The target is a bacterial Pleckstrin homology domain-containing protein from Actinomycetes.

Target sequence: MSEFALRYETWFRLPAVLLGMGPGVSGVTVGAAGVTVRMGWVFRAEIPLSSITSAGSDGGRVGGWGVHGFGGRWLVNGSSRGLVRLRIEPDARAAVLLVPVRLRELRISVEQPQALLAALGRPA

Starting nanobody, numbered sequentially along the chain: QLQLVESGGGLVQAGGSLRLSCTASGSTIMMGWFRQGPGKEREFVAVIITGSGNTYYVDSVKGRFTISRDNAKNTLYLQMNSLKSEDTAVYYCAAVPAGLPVFFYWGKGTRVTVSS

Modelled complex:
């Protein structure tokens, strides 16, 4: 079981902690049962490894910080850097503020994006 | 999408005061002020939790700056007193909307210049 920290901008860390989304309660876990993504109490997803159809570095821009999405596409970020994009088929189960949502695409900011990709069996 | 419009920036002498305002287009659970000085990283200044009214400040402004909200106008304020040259920055209003998404939105910023 491997754990990967989410990446946070320095200026965002205190607001994230105040929202219950801080680094100490967030992360990505890769294990035999699959991938668990958590950003505090705000976002949780459980993604079977077999459902990840692509994974790679994401150089795209972000419109903000936190948890945002619709239509099964979610951005979960504390930073504009270190983004990894996962495509997921069939849709995985996720929850935003404990409300079930579909997850077919995930963009997440991580401290070690290449290490996460390697753990998923997908070198950059 | 939550819209944020800042105003109140300008040129002020050291020791002076300014009040920044920010109007949000919808309900929020948190609002705050951040700033970015010339050649510096963006830094946290102050936040207010909409429900509780609890406030939090960076140490360098504590006692000089006051964050407050007018609930009826959905407007955030930053009263900046005893201004110093190091307070020169673009000040950004930021907010998290009530409900989904839980996402930190930014305004375009308002420039504050403190001259000696």
């Amino acid at each position: 079981m491997s754990e990967f920290a989410l990446r946070y901008e320095t200026w965002f860390r205190l607001p994230a902690v105040l929202l219950g989304m801080g680094p100490g309660v967030s992360g990505v876990t890769v294990g035999a049962a699959g991938v668990t993504v958590r950003m505090g109490w705000v976002f949780r997803a459980e993604i079977p490894l077999s459902s990840i159809t692509s994974a790679g570095s994401d150089g795209g821009r972000v419109g903000g910080w936190g948890v945002h999405g619709f239509g099964g596409r979610w951005l979960v970020n504390g930073s504009s850097r270190g983004l990894v994009r996962l495509r997921i088929e069939p849709d995985a189960r996720a929850a935003v503020l404990l409300v079930p949502v579909r997850l077919r695409e995930l963009r997440i900011s991580v401290e070690q994006p290449q290490a996460l990709l390697a753990a998923l069996g997908r070198p950059a | 999408q939550l819209q944020l419009v800042e105003s109140g920036g300008g040129l002020v002498q050291a020791g002076g005061s300014l009040r920044l305002s920010c109007t949000a287009s919808g309900s929020t659970i948190m609002m705050g002020w951040f700033r970015q000085g010339p050649g510096k990283e963006r830094e946290f200044v102050a936040v207010i939790i909409t429900g509780s009214g609890n406030t939090y400040y960076v140490d360098s402004v504590k006692g000089r700056f006051t964050i407050s909200r007018d609930n009826a106008k959905n407007t955030l304020y930053l009263q900046m007193n005893s201004l110093k040259s190091e307070d020169t920055a673009v000040y950004y209003c930021a907010a998290v909307p009530a409900g989904l998404p839980v996402f930190f939105y930014w305004g375009k910023g308002t420039r504050v210049t403190v001259s000696s």

Every structure and outcome here is computed rather than measured, so take each effect on binding as a prediction.

## Round 1: positions 102 and 104

We begin with two replacements in the nanobody, Val102 to Trp and Phe104 to Ile. The starting design has no reliable placement on the target, so we cannot say what either residue touches. The pair scores below the start and is dropped. Its placement is also uncertain, leaving no contacts to explain why.

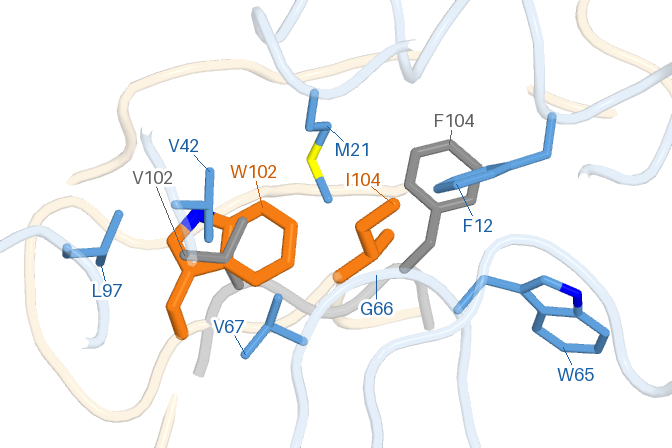
Val102 to Trp and Phe104 to Ile near target Phe12, Met21 and Trp65, with old side chains gray, new ones orange and target residues blue. Here and below, any dashes link polar atoms that lie close in one sampled model; the description keeps to bonds found in a majority of the models.

## Round 2: position 101

Next comes Pro101 to Ile, again with no known partners for the old residue. Predicted binding is about the same, and we keep the start. Exchanging the rigid ring for a branched hydrocarbon leaves the pose unsettled.

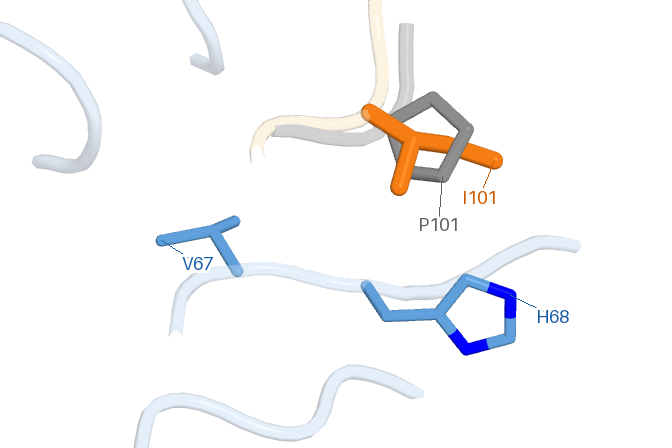
Pro101 to Ile, with target Val67 and His68.

## Round 3: positions 99 and 104

Now we take the binder's Gly99 to Tyr and Phe104 to Tyr, with their original contacts unknown. This variant is expected to be a weaker binder than the start. It has no dependable pose either, so the cause stays open.

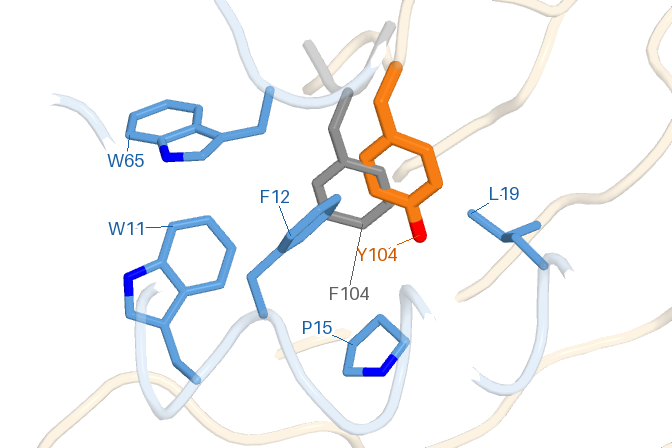
Phe104 to Tyr, with target Trp11, Phe12, Pro15 and Trp65.

## Round 4: positions 99 and 104

The same two residues change differently, Gly99 to Met and Phe104 to Asn. The result scores below the start, which remains the best design so far. Without a trustworthy placement, we have no structural explanation.

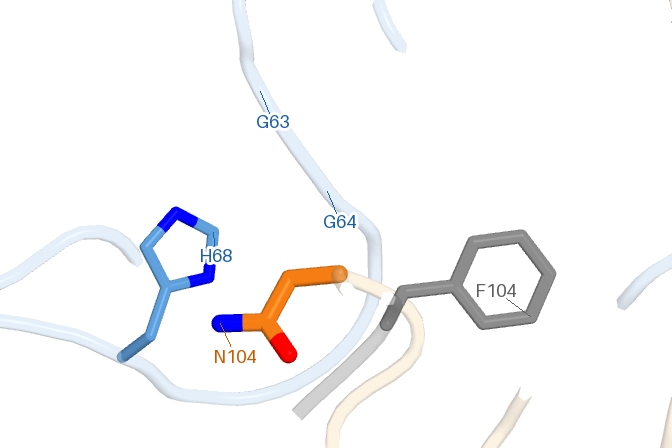
Phe104 to Asn near target Gly63, Gly64 and His68, with the old binder laid onto the new pose.

## Round 5: position 101

Here the replacement is Pro101 to Asn, and the proline's partners are still unknown. The variant scores above the start, and we carry it forward.

We now have an interface to read. Asn101 rests against target His68 and hydrogen bonds both to that residue and to the backbone of target Gly69. An amide can donate and accept hydrogen bonds, which the side chains of proline and isoleucine cannot, and that probably helps anchor the loop.

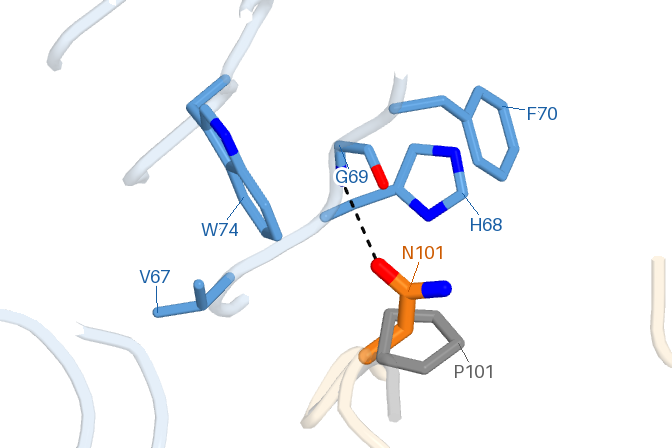
Pro101 to Asn, with target His68, Gly69 and Trp74.

## Round 6: positions 101 and 103

We pair Asn101 to Leu with Phe103 to Trp. Asn101 makes the bonds just described, while Phe103 lies along the target stretch from Gly63 to His68 and touches Leu75. The pair is expected to be a weaker binder than the best design so far.

Trp103 keeps the same partners. Leu101 touches target His68 and Trp74 but makes neither hydrogen bond. Elsewhere, binder Tyr105 loses its bond to His68, and binder Met30 reaches target Leu18. Lost polar contacts are a plausible cause, though the larger ring may also contribute.

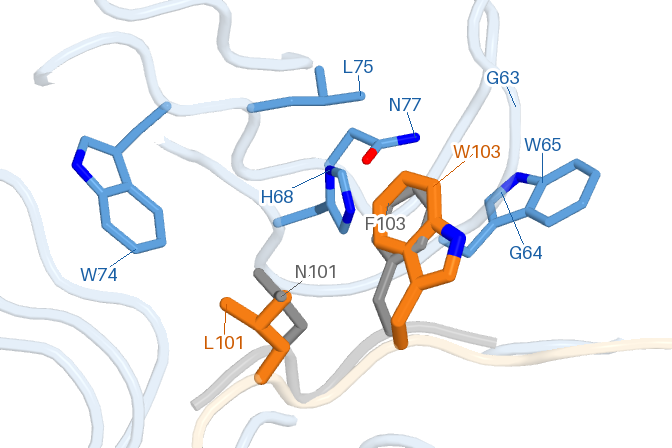
Asn101 to Leu and Phe103 to Trp, with target Trp65, His68, Trp74 and Leu75.

## Round 7: position 100

Consider Leu100 to Met. The leucine sits against a hydrophobic patch of target Val96, Leu97 and Val99. The prediction hardly moves, so leucine stays.

Met100 keeps both valines and lets go of Leu97, while binder Met30 gains target Leu18. This patch seems to accept either nonpolar chain.

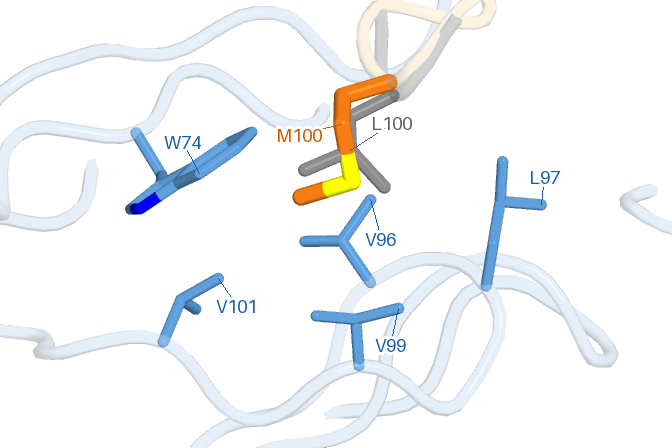
Leu100 to Met, with target Val96, Leu97 and Val99.

## Round 8: position 102

Next is Val102 to Ala. The valine nestles among target Leu19, Met21, Val42 and Leu97, and its backbone hydrogen bonds to that of target Val67. Alanine scores below the best design so far.

The binder can no longer be placed reliably. A lone methyl group probably fills too little of this hydrophobic pocket to hold the loop.

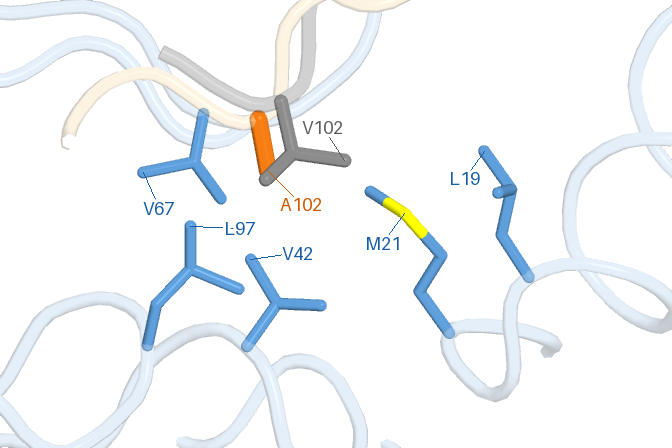
Val102 to Ala, with target Leu19, Met21, Val42 and Leu97.

## Round 9: position 104

We turn to Phe104 to Met. The ring contacts target Phe12, Pro15 and Leu19, and the backbone pairs with that of target Trp65. This design is expected to be a much stronger binder and becomes the best design so far.

Met104 keeps the backbone bond, Phe12 and Pro15, but gives up Leu19. Binder Ile29 now meets that leucine, and binder Met30 gains target Pro15 and Leu18. The slimmer, flexible side chain may let a second binder loop settle against the target helix.

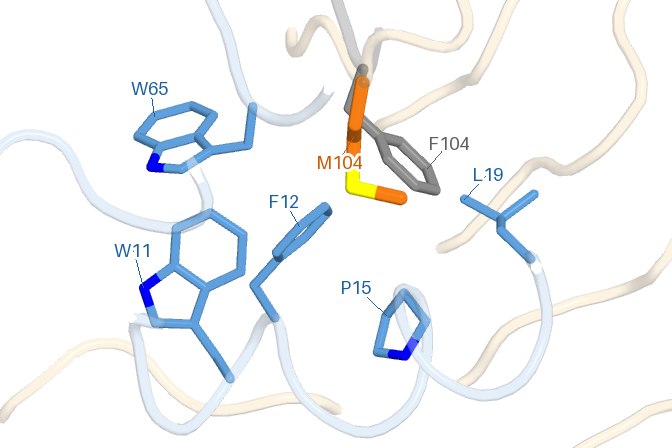
Phe104 to Met, with target Phe12, Pro15, Leu19 and Trp65.

## Round 10: position 56

Elsewhere on the nanobody, we change Tyr56 to Ile. The tyrosine leans on target Leu18. The variant scores below the best design so far.

Ile56 still touches Leu18, so the contacts alone do not explain the drop. A broad ring may cover that leucine better.

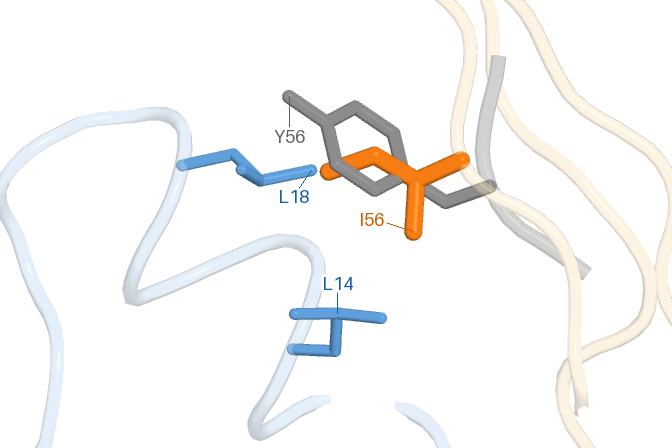
Tyr56 to Ile, with target Leu14 and Leu18.

## Round 11: positions 101 and 103

This round combines Asn101 to Trp and Phe103 to Met. Asn101 currently touches target His68 and bonds to the Gly69 backbone, while Phe103 covers target Gly63 to His68 and Leu75. We expect a much weaker binder from the resulting model.

Trp101 keeps the Gly69 bond and adds target Trp74, but Met103 misses Gly63 and Leu75. Binder Leu100 also loses target Leu97, and binder Tyr105 loses its bond to His68. Crowding at 101, thinner coverage at 103, or both could be responsible.

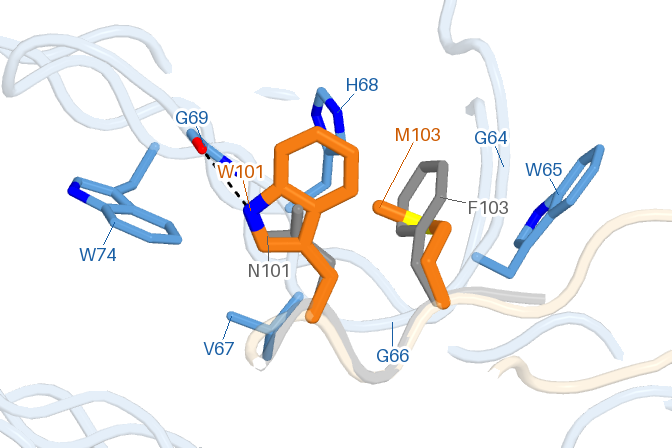
Asn101 to Trp and Phe103 to Met, with target Trp65, His68, Gly69 and Trp74.

## Round 12: positions 103 and 105

Now take Phe103 to Asn and Tyr105 to Asp. The phenylalanine spans the target's glycine-rich stretch, and the tyrosine hydrogen bonds to target His68. Together, the replacements score far below the best design so far.

Asn103 touches only His68, and Asp105 finds no lasting partner. These short polar groups probably cannot stand in for the aromatic surface, though we cannot divide the loss between them.

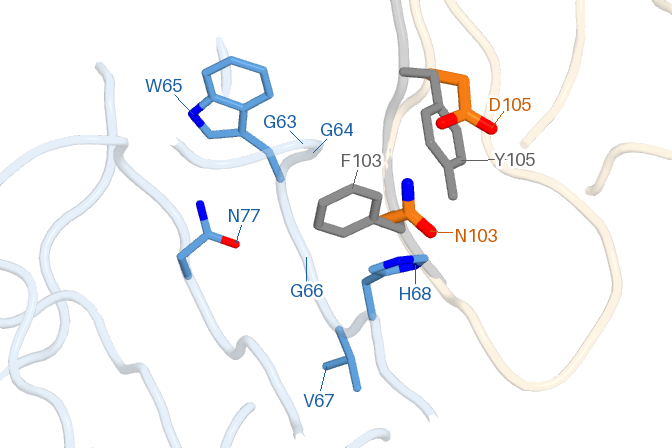
Phe103 to Asn and Tyr105 to Asp, with target Gly63 through His68.

## Round 13: positions 100 and 102

Here we have Leu100 to Tyr and Val102 to Ile. Leu100 touches target Leu97 and Val99, and Val102 occupies its hydrophobic pocket. The variant is expected to be a far weaker binder.

Tyr100 retains only Val99, while Ile102 keeps all of valine's partners and its backbone bond. The tyrosine may fit its patch poorly, or isoleucine may overfill the pocket. Neither is tested alone.

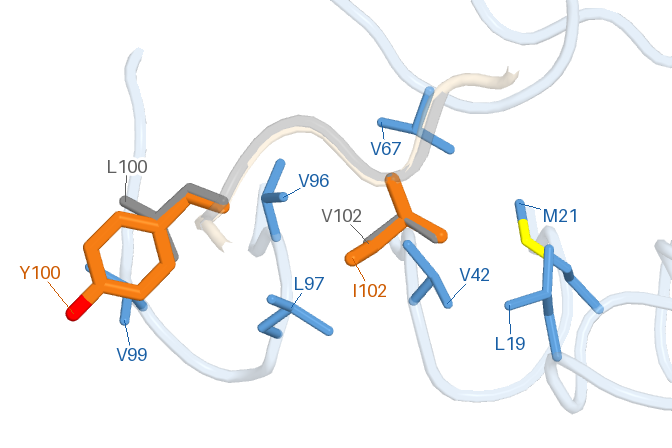
Leu100 to Tyr and Val102 to Ile, with target Leu19, Val42, Leu97 and Val99.

## Round 14: positions 100 and 101

We combine Leu100 to Met with Asn101 to Gln. The leucine contacts target Leu97 and Val99, and the asparagine meets target His68 and the Gly69 backbone. This pair scores above the best design so far, and both replacements go forward.

Met100 touches only Val99. Gln101 keeps the Gly69 bond, adds a hydrogen bond to His68 and reaches target Trp74. Since Met100 alone made little difference in an earlier background, the longer amide is the likelier source of the gain.

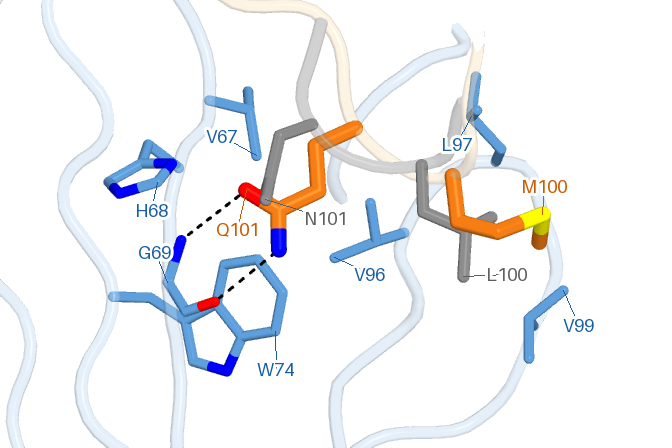
Leu100 to Met and Asn101 to Gln, with target His68, Gly69, Trp74 and Val99.

## Round 15: position 103

Next comes Phe103 to Gln on its own. The ring still covers target Gly63 to His68 and Leu75. Glutamine scores far below the best design so far.

It reaches only Gly64, Trp65 and His68. Its neighbours shift too: Gln101 loses target Trp74 and Val102 loses target Leu19, although Met100 gains target Val96. Glycines leave backbone exposed, and a flat ring lying across it probably steadies the whole binder loop.

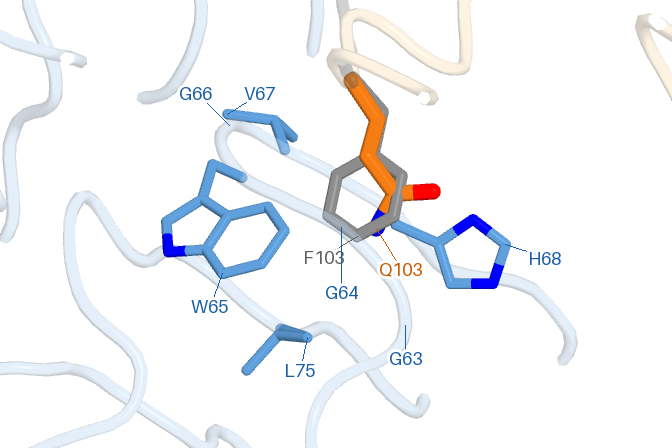
Phe103 to Gln, with target Gly63 through His68 and Leu75.

## Round 16: position 30

We change the binder's Met30 to Ile. The methionine lies against Pro15, Leu18 and Leu19 of the target helix. A much weaker binder is expected.

Ile30 only grazes the two leucines, and binder Gln101 loses target Trp74. Isoleucine is hydrophobic too, but it is shorter and branches near the backbone, so it likely lacks the reach.

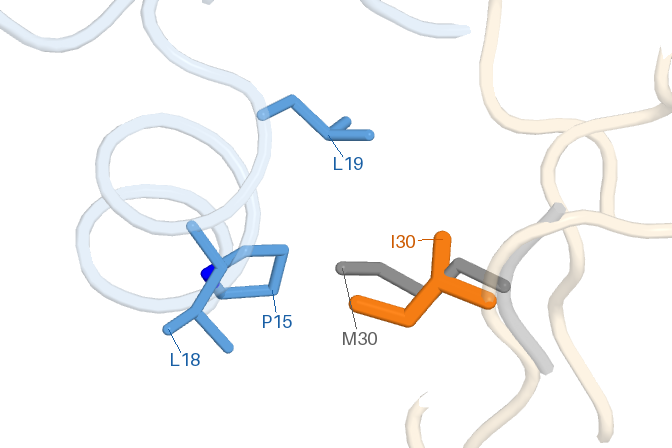
Met30 to Ile, with target Pro15, Leu18 and Leu19.

## Round 17: positions 101 and 103

The replacements here are Gln101 to Asn and Phe103 to Gly. Gln101 engages target His68, Gly69 and Trp74, and Phe103 covers the glycine-rich stretch. The variant scores far below the best design so far.

Asn101 loses Trp74 and the His68 hydrogen bond, while Gly103 merely brushes target Trp65 to His68. Binder Arg42 and Val102 lose target Trp11 and Leu19 respectively, though binder Met100 and Tyr105 gain packing against target Val96 and His68. Round 15 suggests that losing the ring matters, but the shorter amide may add to the cost.

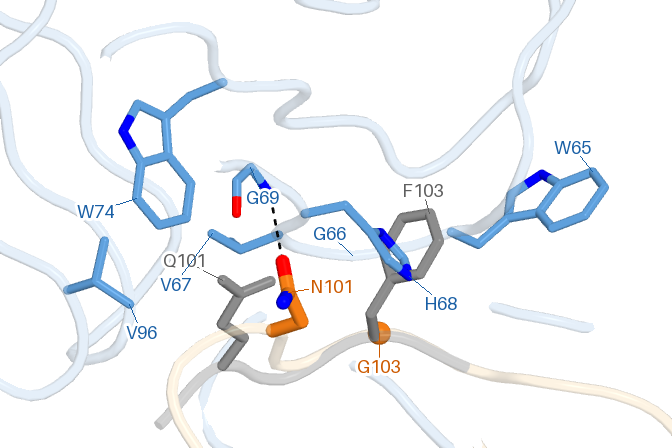
Gln101 to Asn and Phe103 to Gly, with target Trp65, His68, Gly69 and Trp74.

## What the predictions favor

The best design overall comes from round 14 and carries Leu100 to Met, Pro101 to Gln and Phe104 to Met. It has a confidently modelled interface and is expected to be a much stronger binder than the start.

Final nanobody: QLQLVESGGGLVQAGGSLRLSCTASGSTIMMGWFRQGPGKEREFVAVIITGSGNTYYVDSVKGRFTISRDNAKNTLYLQMNSLKSEDTAVYYCAAVPAGMQVFMYWGKGTRVTVSS

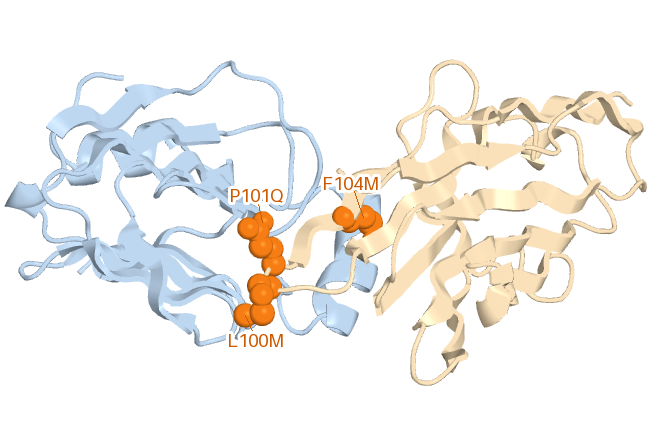
The final complex, with the target pale blue, the binder pale orange and side chains that differ from the start as orange spheres.

The predictions favor an interface built on binder positions 100 to 104, with backbone bonds from 102 and 104 to target Val67 and Trp65. Position 100 accepts leucine or methionine. Position 101 does best with an amide, probably glutamine, bonding to target His68 and Gly69. Valine suits the hydrophobic pocket at 102, phenylalanine at 103 covers the glycine-rich stretch, and flexible methionine is preferred at 104.

Along the target helix, the models favor the long side chain of binder Met30 and the ring of Tyr56. Binder Phe34, Arg42, Phe44 and Ile49 also touch that helix, and Trp106 touches target Trp65, but their importance is untested.

The clearest things to avoid, each predicted to weaken binding on its own, are shrinking 102 to alanine, trading the ring at 103 for polar glutamine, and putting isoleucine at 30 or 56. Large aromatics at 100 to 102 also look unfavorable, though that evidence comes only from paired replacements.